# Side-chain replacements in a minibinder for a dual specificity phosphatase

The starting design was a 65-residue helical minibinder modelled against a dual specificity protein phosphatase from Acanthomorphata.

Target: MSTLKDKRKEYLTVKDLQRVLDSCKLQLNEVDEVYPKIYIGNVAVAQNKAALQNLGITHVLNAAHSKRGSKGNQSFYGNSFVYCGIPADDSTHFDLDVYFKPAADFIHRALKSPDGKVLVHCIMGMSRSSTLVLAYLMIYRHLPLKKALQTLIRKRAIYPNRNFLALLLDLDLQLTRKKKKTCQIL

Starting design: LSDEFMDRVAEEAHKYLPDYSLDDLRQTFYEIAIFYMRVGITTEKQIMAEIKKFLEKYEKFVEAN

In silico complex, binder last:
């Protein structure tokens, strides 16, 4: 019997994931519902409270939180929205994975709230925000990374940077290893 | 995409998004430039034009609120 590594015979690589992303033919919209009650959008829609209220958004996860910003903070959203700010950089060296679980927990809590809908956003709604939504789908919806990507690209033209794709591959391997370990025990 | 072009993109974006660092904007719009190239917007002039469309639309949303 081959090892878990050998069972994956062709290691999923960042290039493999980029090929999946490249198959997307969608135009980039301001905001899209990418999974039931989960929206990804850009900073323009996030700062338009009337638009968010019309969509029924109750929770805002800002993956590009800036402490200097006047419109991307809890004070701006007041009591109308539950807000979480993550000061992530869209860079090839930022350790976004330290935020995977906390962001997934926030999304999960939003969806468990009555009539809860969550906007996850960054500047363009392509890289940081999509990465955190992918992590949620992997952790709480138990989708393998490739399936999570395929799920999102049906709805939105996302493009996590290469560092974030590598971090997601690490998470995918972790979750697969835990699943196999549990199965072996039983 | 040249380094000089991406520096110009970051500087232009910063006029509209001063809350973000030039490095953050540069990386953000690099990924977007790559997306534009894959969907057929391939020259630096065309890419800058698309980026300016977003920045102007963002400015209008902020002013409307």
């Amino acid at each position: 019997m081959s090892t878990l590594k050998d069972k994956r015979k062709e290691y999923l690589t960042v290039k493999d994931l980029q090929r999946v992303l490249d198959s997307c033919k969608l135009q980039l919209n301001e905001v899209d519902e990418v999974y039931p009650k989960i929206y990804i959008g850009n900073v323009a829609v996030a700062q338009n409270k009337a638009a968010l209220q019309n969509l029924g958004i109750t929770h805002v996860l800002n993956a590009a939180h800036s402490k200097r910003g006047s419109k991307g903070n809890q004070s701006f959203y007041g009591n109308s929205f539950v807000y979480c700010g993550i000061p992530a950089d869209d860079s090839t060296h930022f350790d976004l994975d330290v935020y995977f679980k906390p962001a997934a927990d926030f999304i999960h809590r939003a969806l468990k709230s009555p009539d809860g809908k969550v906007l996850v956003h960054c500047i363009m709604g392509m890289s940081r925000s999509s990465t955190l939504v992918l992590a949620y789908l992997m952790i709480y919806r138990h989708l393998p990374l490739k399936k999570a990507l395929q799920t999102l690209i049906r709805k939105r033209a996302i493009y996590p940077n290469r560092n974030f794709l590598a971090l997601l591959l690490d998470l995918d391997l972790q979750l697969t290893r835990k699943k196999k370990k549990t199965c072996q025990i039983l | 995409l040249s380094d000089e072009f991406m520096d110009r993109v970051a500087e232009e974006a910063h006029k509209y998004l001063p809350d973000y660092s030039l490095d953050d904007l540069r990386q953000t719009f690099y990924e977007i430039a790559i997306f534009y190239m894959r969907v057929g917007i391939t020259t630096e002039k065309q890419i800058m034009a698309e980026i300016k469309k977003f920045l102007e639309k963002y400015e209008k949303f902020v002013e409307a609120n």

The binder's second helix laid T28, F29, I32 and F35 across a hydrophobic patch formed by the target's I123, M124, M126 and A157. Its third helix met the target around N42 and A44, while the loop carrying D19 and Y20 lay beside target S66.

All structures, and all judgments of whether binding rose, fell or held, came from computation rather than measurement. Each mutant was made from and compared with the baseline, the best design up to that point.

## 1. Y20K

The binder's loop residue Y20 rested against the target's A64, S66 and I123. With lysine there, the mutant was predicted to bind far worse. No reliable complex emerged, suggesting that a flexible, charged chain could not stand in for the aromatic ring.

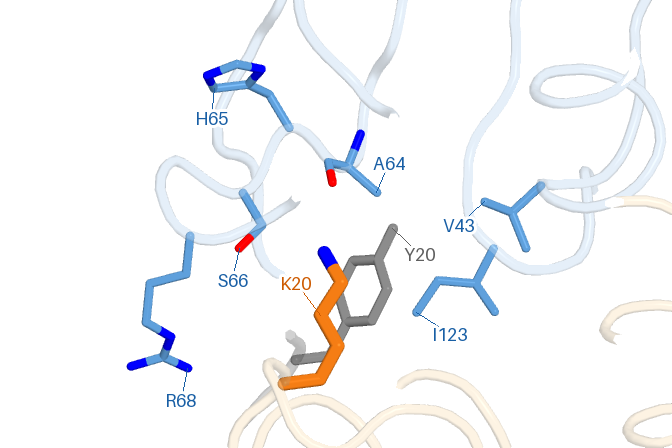
Y20K overlaid on the baseline pose, with the old side chain gray, the new one orange and target residues, including A64, S66 and I123, blue. In every panel, a dashed line is a polar contact in that particular model; the text follows the consensus of the predictions, so the two can differ.

## 2. F61V

F61, in the binder's third helix, touched the target's A44. Computed binding went up sharply with valine, and this mutant became the baseline. V61 lay against target Q47 and N48, and farther away binder D19 gained a salt bridge to target R68. The smaller side chain may have let the binder settle more comfortably.

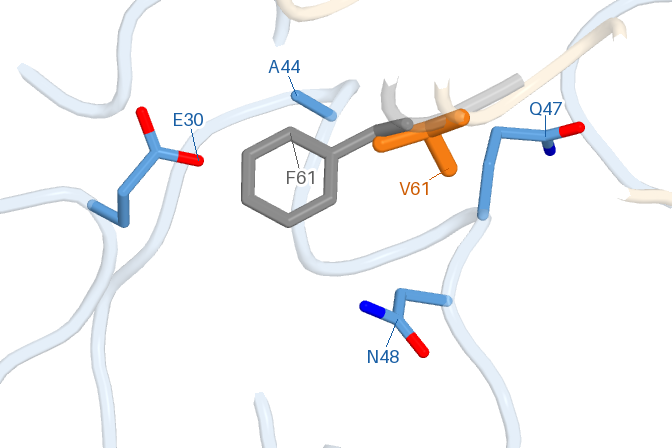
F61V beside target A44, Q47 and N48.

## 3. F35D

From the second helix, F35 reached the target's Q27, L28, M126 and A157. Aspartate was computed to be highly unfavorable. The binder could not be placed with confidence, probably because burying a carboxylate against largely nonpolar neighbors is costly.

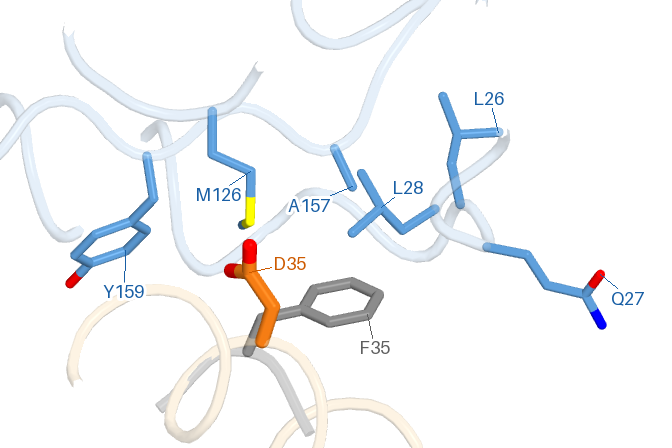
F35D overlaid on the baseline pose near target L28, M126 and A157.

## 4. F54V

The ring of F54, in the third helix, covered the target's N42 and M124. The valine mutant was predicted to bind far more weakly. Its position on the target was uncertain, but valine was plausibly too short to fill the ring's space.

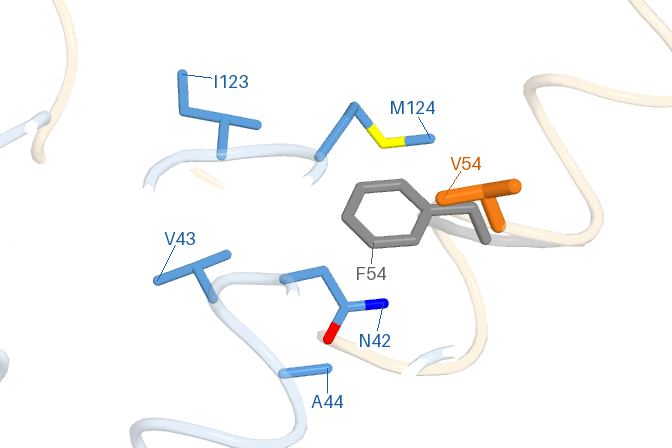
F54V with target N42, I123 and M124.

## 5. Y20F/T28E

Binder Y20 hydrogen-bonded to the backbone of target A64 and also touched S66, K71 and I123. T28, in the second helix, contacted target I123 and hydrogen-bonded to R128. The double mutant underperformed in silico.

F20 still met target A64 and I123 but lacked the hydrogen bond. E28 formed a salt bridge with target R128 while approaching the like-charged D90. Either the missing tyrosine hydroxyl or that repulsion could have been responsible.

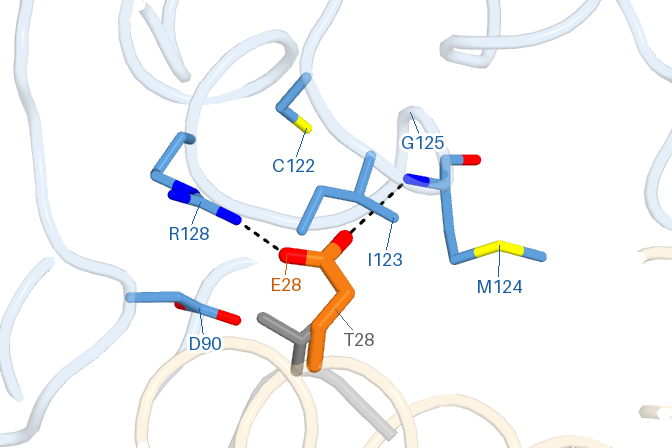
T28E among target D90, I123 and R128.

## 6. T28G

This replacement removed the threonine side chain that linked the binder to target I123 and R128. Computed binding fell steeply. G28 only grazed target D90, suggesting that threonine's packing and hydrogen bond mattered. Glycine's flexibility may also have weakened the helix.

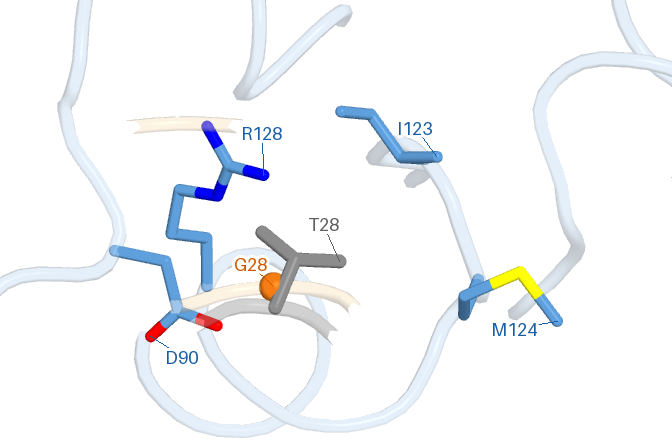
T28G near target D90, I123 and R128.

## 7. L17D

L17, in the binder's loop, leaned on the target's K71. The aspartate mutant was predicted to bind much worse. Despite the opposite charge nearby, it yielded no dependable pose. Leucine may have supported the loop through nonpolar packing, including against the lysine's hydrocarbon stem.

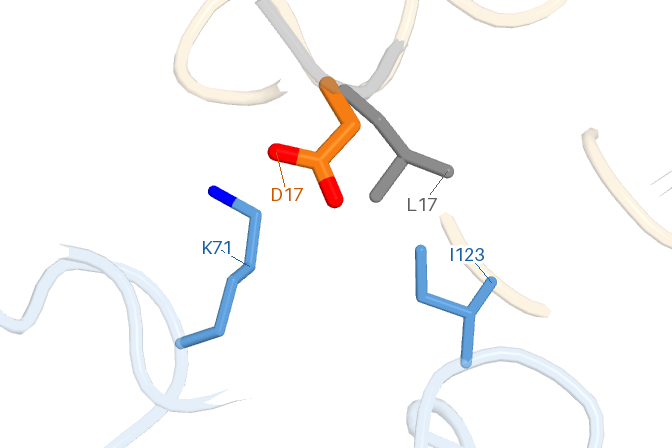
L17D overlaid on the baseline pose beside target K71 and I123.

## 8. D19Q/I32A

Binder D19 touched target S66, formed a salt bridge with R68 and hydrogen-bonded to S70. I32, in the second helix, sat against target M124 and M126. The pair outperformed the baseline in silico, and both replacements were carried forward.

Q19 lay against target S66 with a backbone hydrogen bond, while A32 scarcely reached the methionines. These contacts did not readily explain the gain, and neither replacement could be credited alone.

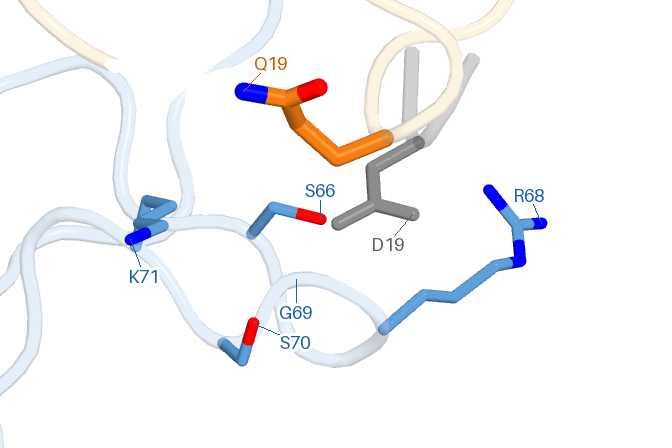
D19Q alongside target S66, R68 and S70.

## 9. F54L

In the new baseline, F54 contacted the target's N42, I123 and M124. Leucine was computed to be strongly unfavorable. Of those partners, L54 kept only M124. Together with the valine result, this suggested that the site needed the reach and broad face of a ring as well as hydrophobicity.

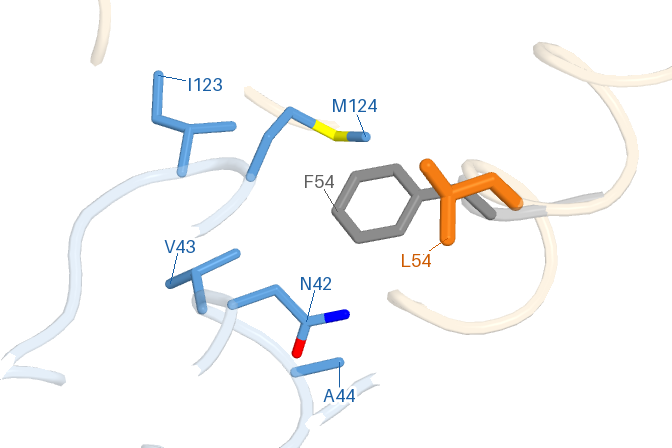
F54L facing target N42, I123 and M124.

## 10. T28L

Binder T28 now nestled against target I123 and M124 while hydrogen-bonding to R128. With leucine, computed binding dropped a long way. L28 preserved the nonpolar contacts but lost the hydrogen bond, and binder D24 lost its salt bridge to the same arginine. Extra bulk without a polar group probably disturbed this arrangement.

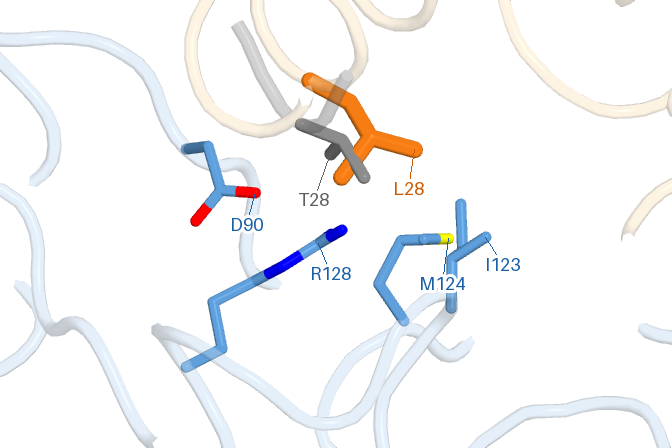
T28L with target I123, M124 and R128.

## 11. E31D

E31, in the second helix, touched the target's Y159 and lay near its negatively charged D90. The aspartate mutant was predicted to bind about equally well, so the baseline stayed. D31 remained near the like charge and no longer reached the tyrosine, which implied that this contact contributed little.

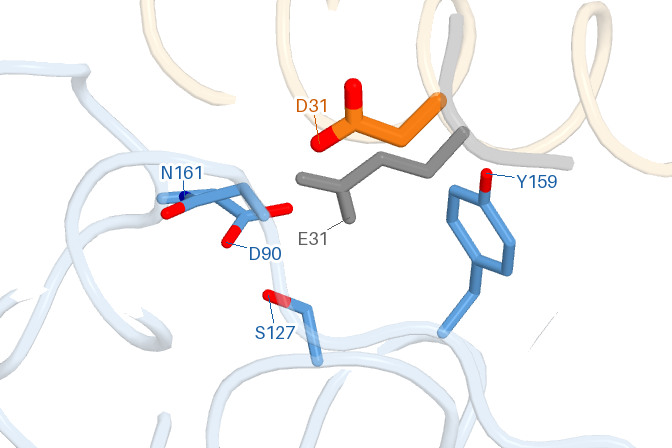
E31D near target D90, Y159 and N161.

## 12. T28Y/F35M

Binder T28 engaged target I123, M124 and R128, while binder F35 spanned target Q27, L28, M126 and A157. This combination underperformed badly in silico.

Y28 still hydrogen-bonded to target R128 but also pressed against D90, and binder D24 again lost its salt bridge. M35 retained only target M126 and A157. Crowding at position 28 would fit the leucine result, although the two replacements were not separated.

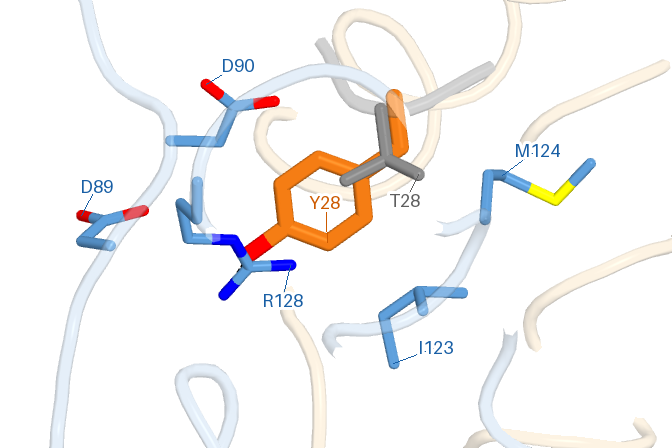
T28Y among target D90, I123 and R128.

## 13. Q19K/A32V

Binder Q19 contacted target S66, and binder A32 just brushed target M124 and M126. Computed binding was essentially unchanged, and neither replacement was kept. K19 maintained the backbone hydrogen bond, and V32 restored packing against the methionines. Both positions appeared tolerant, unless opposing effects had cancelled.

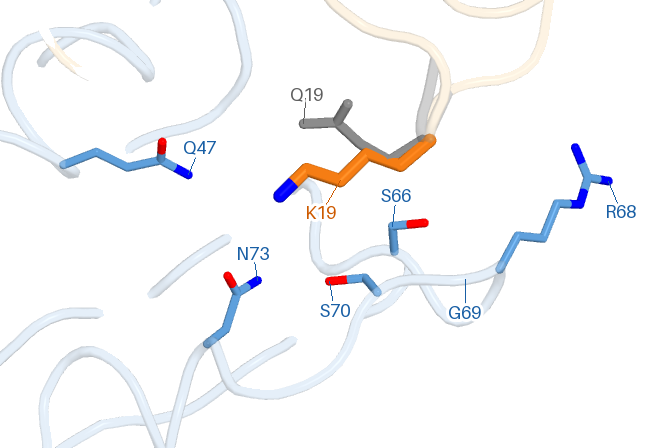
Q19K beside target S66, R68 and G69.

## 14. R38K

R38, in the second helix, formed a salt bridge with the target's D22 and a hydrogen bond to its L21 backbone. Lysine was computed to be roughly neutral, and arginine remained in the baseline. K38 kept the salt bridge without the hydrogen bond, so a positive charge may have been sufficient.

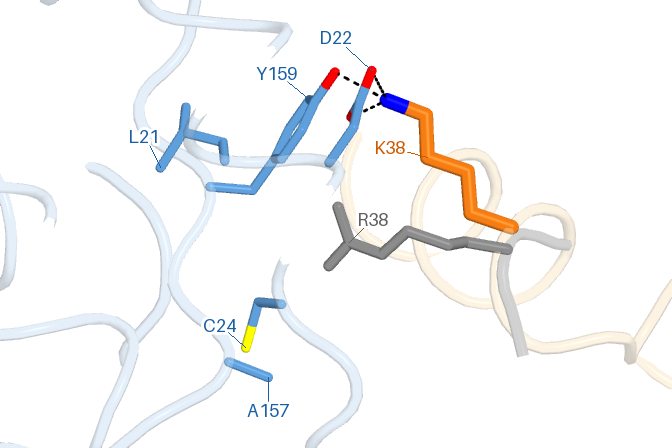
R38K with target L21, D22 and Y159.

## 15. F35V

The binder's F35 still lay against target Q27, L28, M126 and A157. The valine mutant was predicted to bind far more tightly and became the baseline.

V35 kept target M126 and A157, while binder R38 gained contact with target Y159 and binder N65 hydrogen-bonded to target Q47. A compact side chain that, unlike aspartate, stayed nonpolar may have seated the helix better.

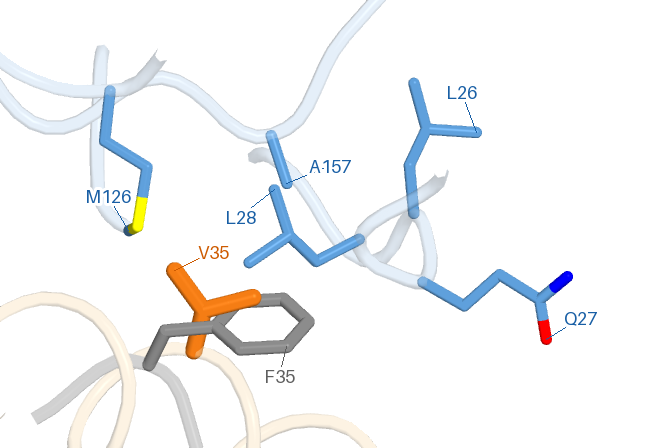
F35V near target L28, M126 and A157.

## The final design

The best design in the series carried D19Q/I32A/F35V/F61V. It had a confidently modelled interface and was predicted to bind far better than the start.

Final design: LSDEFMDRVAEEAHKYLPQYSLDDLRQTFYEAAIVYMRVGITTEKQIMAEIKKFLEKYEKVVEAN

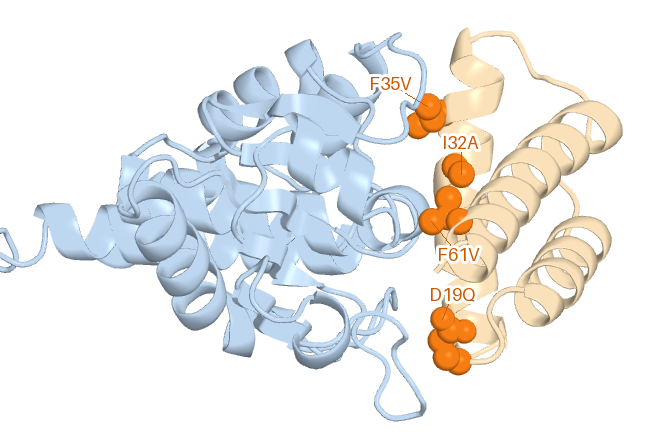
The final complex, with the target pale blue, the binder pale orange and side chains that differ from the start as orange spheres.

## What the target wants from a binder

The predictions favored an interface centered on the target's I123, M124 and M126. On the binder, they preferred phenylalanine at 54, tyrosine at 20 and leucine at 17. Position 28 was best served by threonine, a small side chain that could both pack and hydrogen-bond to target R128. Compact valine was favored over phenylalanine at 35 and 61. Either arginine or lysine at 38 could pair with target D22, and binder positions 19, 31 and 32 appeared more permissive.

The predictions argued against aspartate at 17 or 35, lysine at 20, smaller aliphatic side chains at 54, and glycine or bulkier residues at 28.